Fitting a minibinder to a plant TIR domain

How can a small protein cover an oily surface while satisfying the charges around it? That is the problem posed by this site on a TIR domain-containing protein from Brassicaceae, where aromatic and aliphatic side chains mix with glutamates and arginines. All structures and binding outcomes here are computed estimates, not measurements.

Target sequence: MAASSSDMGLRSTRPQVFVNFRGEELRRGFISFLEPALKNEYINVFIDVLELRGRDLQNLFVRIKESKIALVIFSKDYTNSEWCLDELAKIKECMDLGNLEVIPIFYKVEPSVVKHLQGYFGENFMNLKSRYKNDPERTRKWEEALASVPQKFGLTFPEYRFLPFFFIVSLNNLTTLIEIPTNI

Starting binder, 63 residues: MLTERERREEKNMANVIAIKIMKALRRQGVEVPDPKKTESDFDFSVYEDYPEVERFIKRLLRD

This is the structural model for those sequences.
């Protein structure tokens, strides 16, 4: 039986979703629709961009640990941000422990580009890693997270002009809208 | 720079993601209400050339 109090009511019992993404364009665009869409379903949404520019990483990691689902939004410039990659590494850690479900969203990027670190996505990642050569444990965690999280069953948000896209229905997830094949 | 059509698409996709999150939480055993969203929350005109997307969203709403 769950204990209740007026202060701990709906907010303390609401499931939390952590949203990992990069970029001001996403914040002003897609995120501005996503946040209210989730909040209207009484989901507690944590969006890092707004809270922790004071660099309190431990509080950020607590918010990830508190979450039931992490949405990881891969986009064109995702690998330009060491902060997004630090969050991704923690998200992977929580996922591996079995405490966090992770749903990748491929926003206006092909899943194959992300999964295989191709083109500008891979080049930007290699450039970022070279800036952190003196912190190999940090960059190792980034590499492991990028190898793992994109492989989770997720959703593709394509460029409008790339239709038709393949719909892949997993036996373990009957409601996937669009997934772009990675090995074509 | 999003066009008006792209904004409507992004709003639709945000609603799809919200529904899928609610269903995922239910699969985890979390007590959440049925999603409140209905067909009226979607602008299907953006999918005029891609009816498979409209069919998917309508199926998602029924399930």
């Amino acid at each position: 039986m769950a204990a209740s109090s007026s202060d701990m009511g709906l907010r303390s019992t609401r499931p939390q979703v952590f949203v990992n993404f990069r970029g001001e364009e996403l914040r002003r665009g897609f995120i501005s629709f996503l946040e209210p869409a989730l909040k209207n379903e009484y989901i507690n949404v944590f969006i890092d961009v707004l809270e922790l520019r004071g660099r309190d990483l431990q509080n950020l990691f607590v918010r990830i640990k508190e979450s039931k689902i992490a949405l990881v939004i891969f986009s064109k410039d995702y690998t330009n941000s060491e902060w997004c990659l630090d969050e991704l590494a923690k998200i992977k850690e929580c996922m591996d422990l079995g405490n966090l479900e992770v749903i990748p969203i491929f926003y206006k990027v092909e899943p194959s580009v992300v999964k295989h670190l191709q083109g500008y996505f891979g080049e930007n990642f290699m450039n970022l890693k070279s800036r952190y050569k003196n912190d190999p444990e940090r960059t190792r965690k980034w590499e492991e997270a990028l190898a793992s999280v994109p492989q989770k069953f997720g959703l593709t948000f394509p460029e409008y002009r790339f239709l038709p896209f393949f719909f892949i229905v997993s036996l373990n997830n009957l409601t996937t809208l669009i997934e772009i094949p990675t090995n074509i | 720079m999003l066009t008006e059509r792209e904004r409507r698409e992004e709003k639709n996709m945000a609603n799809v993601i919200a529904i899928k999150i609610m269903k995922a939480l239910r699969r985890q055993g979390v007590e959440v209400p049925d999603p409140k969203k209905t067909e009226s929350d979607f602008d299907f005109s953006v999918y005029e050339d891609y009816p498979e997307v409209e069919r998917f969203i309508k199926r998602l709403l029924r399930d």

Each trial alters the template, meaning the best design so far. Changes always refer to the binder.

Problem 1. What is your verdict on A14D, V30A and K37L: a help, a hindrance, or neither?

Solution. A large predicted hindrance, so the template stays. The variant cannot be placed reliably. In the template, helical A14 rests against target F33 and L34, where burying aspartate would plausibly be costly. However, V30's contacts with target P15 and K68 and K37's salt bridge to target E41 are also at stake.

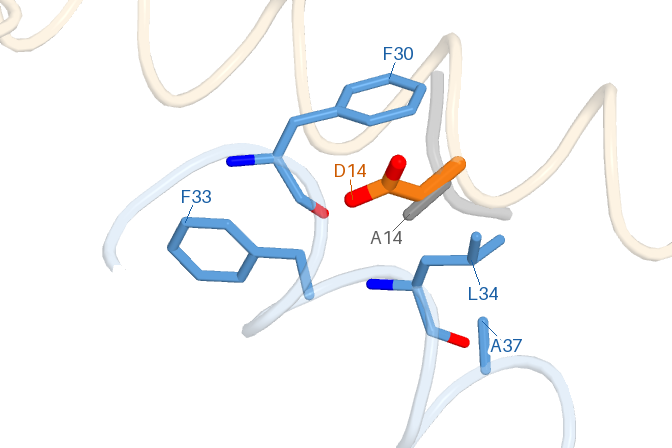
A14D beside target F30, F33 and L34, with the old side chain gray, the new orange and the target blue. Dashes in these pictures mark polar contacts in a single prediction; a bond that most other predictions lack is treated as absent in the text.

Problem 2. Is I17Q with V32L harmful or helpful?

Solution. Helpful, by prediction, and both enter the template. On the first helix, glutamine keeps isoleucine's contacts with target F30, L34, L71 and I105 and adds L155. Loop residue 32 moves from target P15 to I43, a suitably oily partner for leucine. Either change could be responsible.

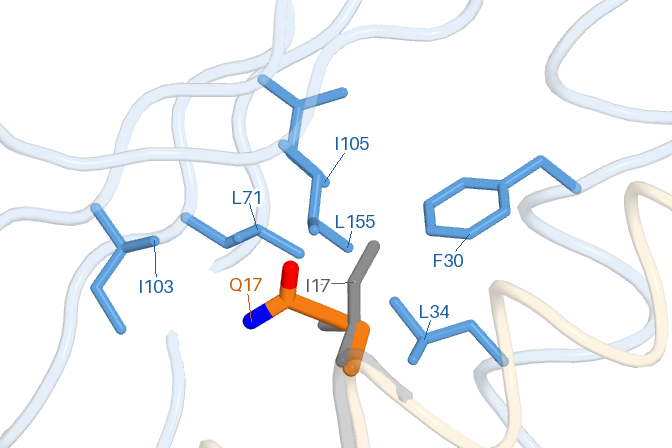
I17Q among target F30, L34, L71, I105 and L155.

Problem 3. Can you tell whether K20I, M22Y and K36S improve affinity?

Solution. Yes, predicted affinity improves, and all three are kept. I20 meets target L155, where lysine had no steady partner. Y22 only grazes target E41 and I43, which methionine lay against. S36 gives up hydrogen bonds to target N40 and Y42 but adds one to E41. The new nonpolar contact and hydrogen bond may both contribute.

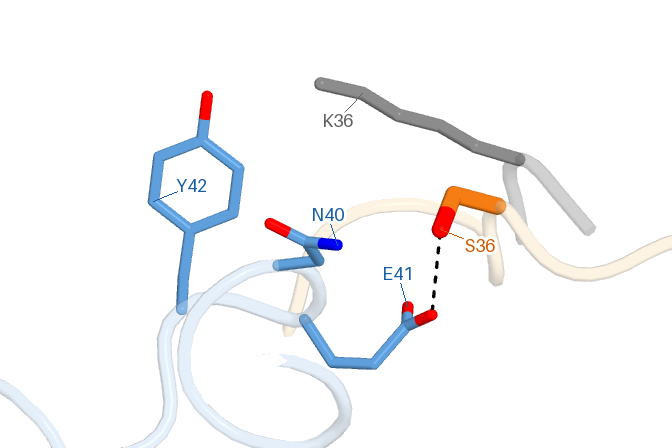
K36S beside target N40, E41 and Y42.

Problem 4. How does binding shift, if at all, with E9L and I19V?

Solution. Modelled binding hardly shifts, and the template stands. Glutamate 9 lies against target Y160, whereas leucine merely brushes it and F157. Neither side chain at binder position 19 has a steady target contact.

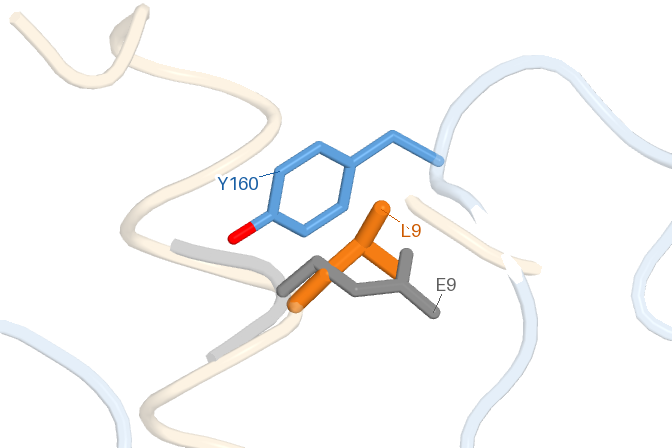
E9L beside target Y160.

Problem 5. Does the M13A, Y22H, K37W variant outperform the template?

Solution. Yes, it is predicted to, and it becomes the template. A13 retains target F30 and F157 while exchanging F167 for F166, and H22 settles against target I43. W37 lies against target E41, giving up lysine's salt bridge there and its hydrogen bond to target A37. The binder also shifts, so the gain may reflect overall fit.

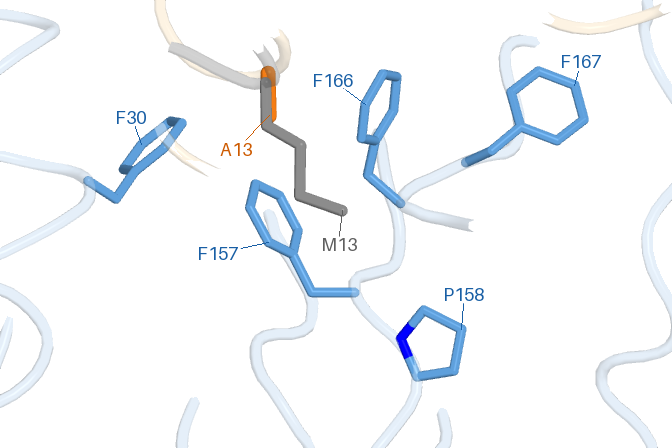
M13A among target F30, F157, F166 and F167.

Problem 6. Are Q17I and W37K a help, a hindrance, or neither?

Solution. A predicted hindrance, so neither reversion is kept. Isoleucine loses target L71, while lysine regains its bonds to target A37 and E41, and the pose moves. An oilier side chain and a restored salt bridge sound attractive, and the contacts do not readily explain the decline.

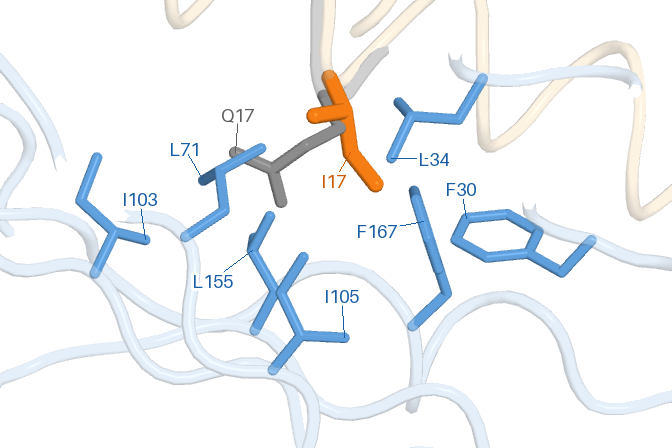
Q17I among target F30, L34, L71, I105 and L155.

Problem 7. Is E6L with D34N harmful or helpful?

Solution. Neither, the calculation suggests, and both are dropped. E6 rests against target R161, while leucine only skims target Y160, R161 and F162. Loop residue 34 scarcely reaches target E41, charged or not.

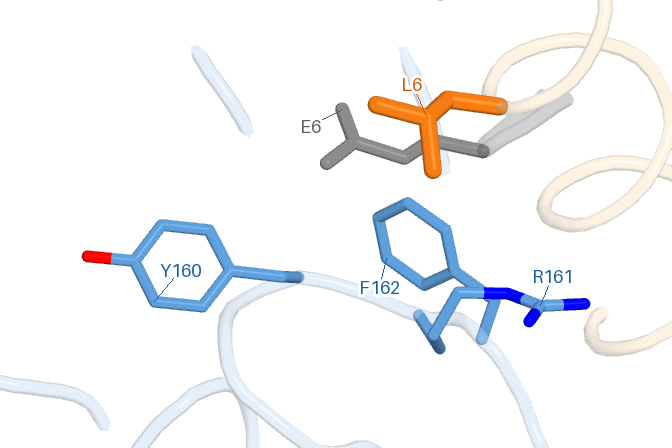
E6L near target Y160, R161 and F162.

Problem 8. Do E10D and E31D improve affinity?

Solution. No, computed affinity is steady, and the template stays. The shorter D10 preserves hydrogen bonds to target Y107 and the F30 backbone. It loses both a salt bridge to target R161 and a repulsive approach to target E25, which may cancel. Loop residue 31 has no steady partner either way.

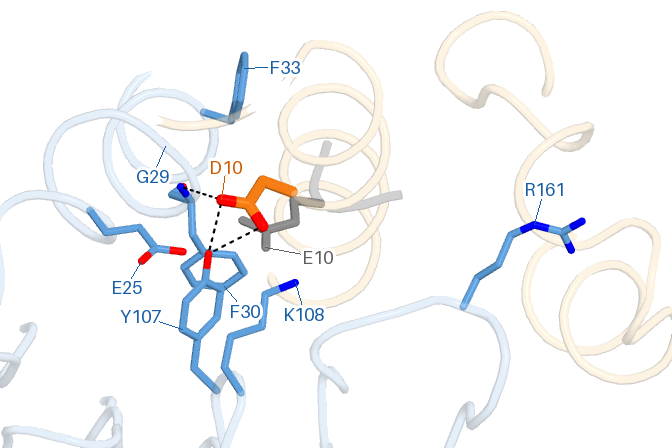
E10D near target E25, F30, Y107 and R161.

Problem 9. How does binding shift with E10H, K11N and A18Y?

Solution. Predicted binding shifts downward, so the changes are discarded. H10 still bonds to target Y107 but loses the F30 backbone bond and R161 salt bridge. N11 keeps target F33. Residue 18 trades target A37 for E41 and I43 while retaining L38. Tyrosine's bulk may cause the accompanying shift in pose, though its effect is not isolated.

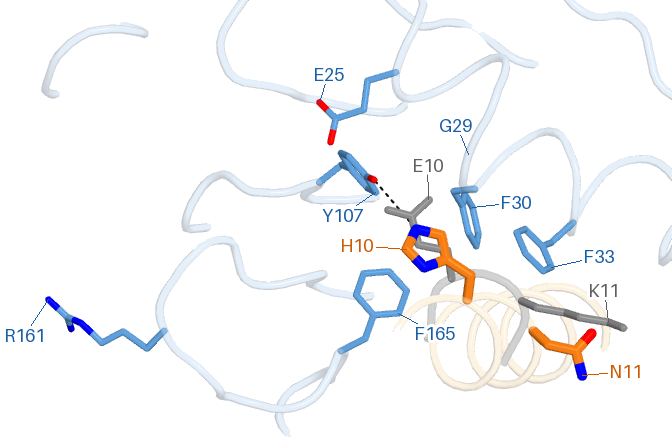
E10H and K11N near target F30, F33, Y107 and R161.

Problem 10. Does the V16P, L25F, Y50W variant outperform the template?

Solution. No, it is predicted to underperform badly and is discarded. No reliable pose emerges. V16 hardly meets the target, but proline there could break the helix. Larger rings might also disturb L25's fit against target Q16, I43, K68 and I69, or Y50's against target P164 and F165.

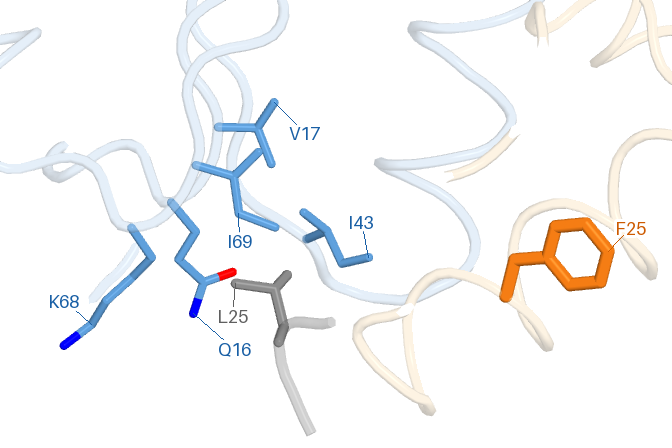
L25F laid onto the template's pose, near target Q16, I43, K68 and I69.

Problem 11. What is your verdict on L2M, V16A and I21M?

Solution. Neither help nor hindrance is predicted, so the template stands. M21 adds target L34, I69 and L71 to isoleucine's V17 and L38. Meanwhile, residue 2 leaves target E25 and residue 16 loses its faint touch on target L155, perhaps offsetting any gain.

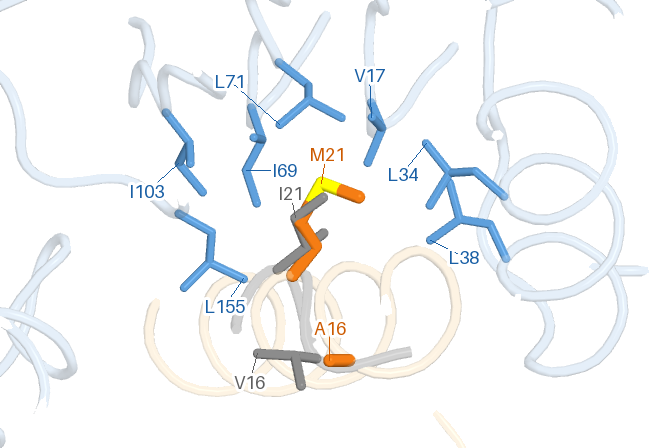
I21M and V16A near target V17, L38, L71 and L155.

Problem 12. Is P33L with E52A harmful or helpful?

Solution. Neither, in the model, and neither is kept. Loop residue 33 rests against target Y42 as proline or leucine, both nonpolar. On the second helix, residue 52 only grazes target I178 in either form.

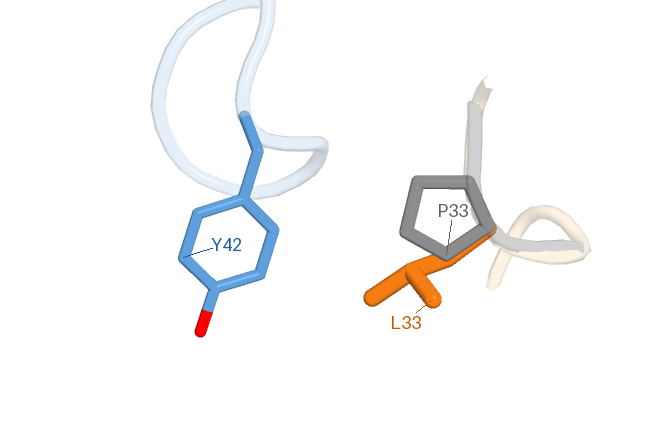
P33L beside target Y42.

Problem 13. Would you say Q17A, A24K and V53A improve affinity?

Solution. No, expected affinity is steady, and the template remains. A17 keeps only target F30 from glutamine's hydrophobic surroundings, and A53 loses target F165. K24, replacing a marginal contact, reaches target I103 and forms a salt bridge with E101, which may compensate.

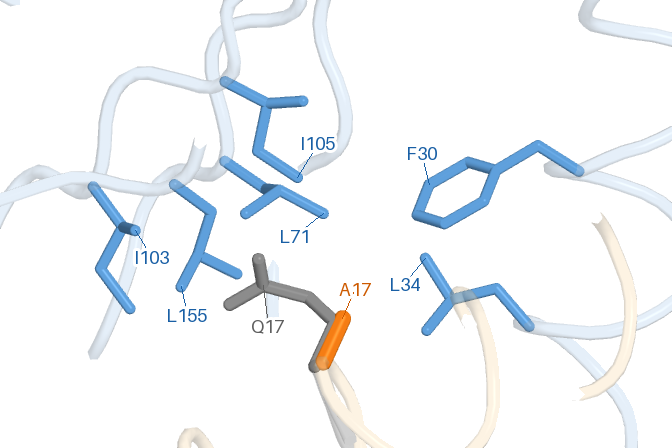
Q17A among target F30, L34, L71, I105 and L155.

Problem 14. How does binding shift, if at all, with E10L, A13I and F56H?

Solution. Predicted binding stays level, so these are left behind. L10 loses glutamate's polar bonds and retains only target F33. I13 exchanges target F30 and F166 for F167, keeping F157. H56 leaves target I178 for L171 and a hydrogen bond to N172. New contacts in a shifted pose may balance the losses.

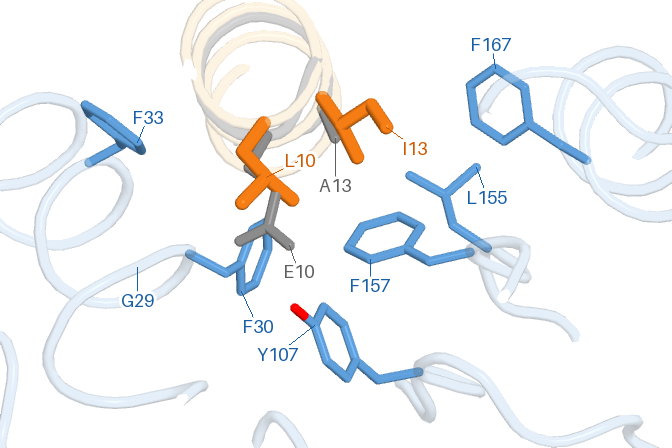
E10L and A13I near target F30, F33, Y107, F157 and F167.

Problem 15. Does the R27S, P33K, F56L variant outperform the template?

Solution. No, they are predicted to perform alike, and the template stays. S27 forfeits the salt bridge to target E101, K33 loosens contact with target Y42, and L56 moves from target I178 to I168, L171 and N172. That salt bridge seems dispensable in this combination.

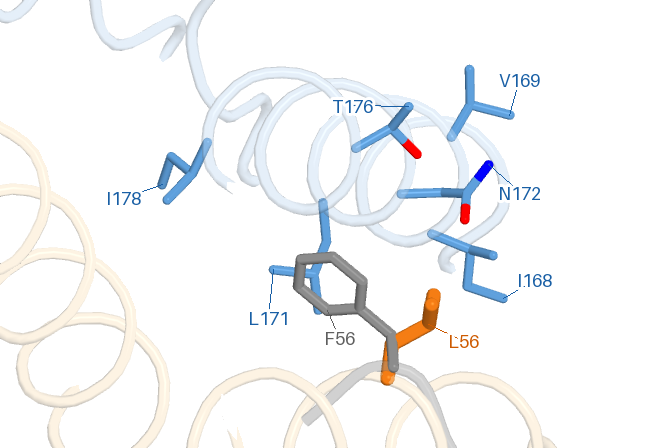
F56L near target I168, L171, N172 and I178.

Problem 16. Are E6L, R7Q and V53I a help, a hindrance, or neither?

Solution. Neither, by prediction, and none is adopted. L6 loses target R161, while Q7 loses arginine's hydrogen bond to the target R28 backbone and only brushes F33. I53 swaps target F165 for F166 and I180, staying in nonpolar company.

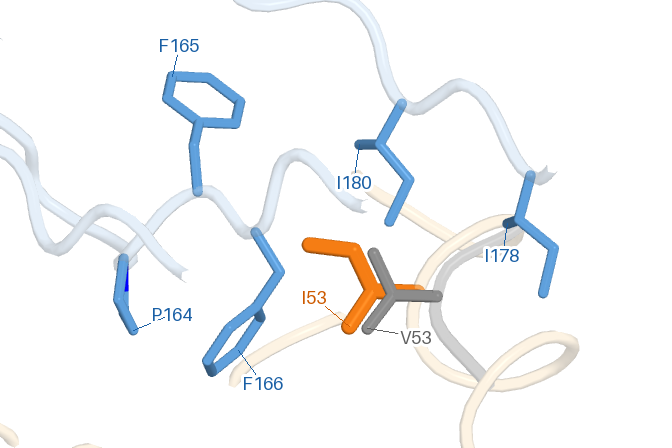
V53I near target F165, F166 and I180.

The best design comes from trial 5 and is predicted to bind far better than the start. It carries M13A, I17Q, K20I, M22H, V32L, K36S and K37W.

Final sequence: MLTERERREEKNAANVQAIIIHKALRRQGVELPDPSWTESDFDFSVYEDYPEVERFIKRLLRD

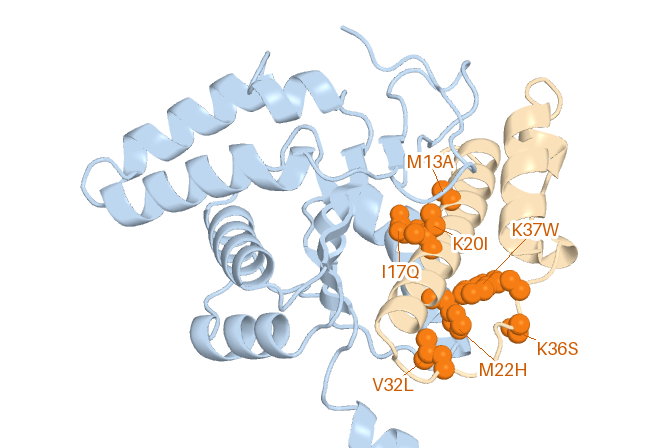
The final complex, with the target pale blue, the binder pale orange and side chains differing from the start as orange spheres.

The predictions favor an unbroken first helix laid across the target's hydrophobic surface. Small binder residues A13, A14 and A18 fit against target F30, F33, L34 and L38, with aliphatic I21 and L25 continuing the interface. Q17 with W37 is favored over isoleucine with lysine. Nonpolar I20 and L32, H22 beside target I43, and hydrogen-bonding S36 beside target E41 also belong to favored combinations, though none is tested alone.

An acid at binder position 10 supplies hydrogen bonds to target F30 and Y107, yet leucine is tolerated there alongside other changes. Binder positions 6, 9, 27, 33, 53 and 56 also accept substitutions. The predictions disfavor combinations that put a charge at 14, proline within the first helix, or large aromatic rings at 18 or 25.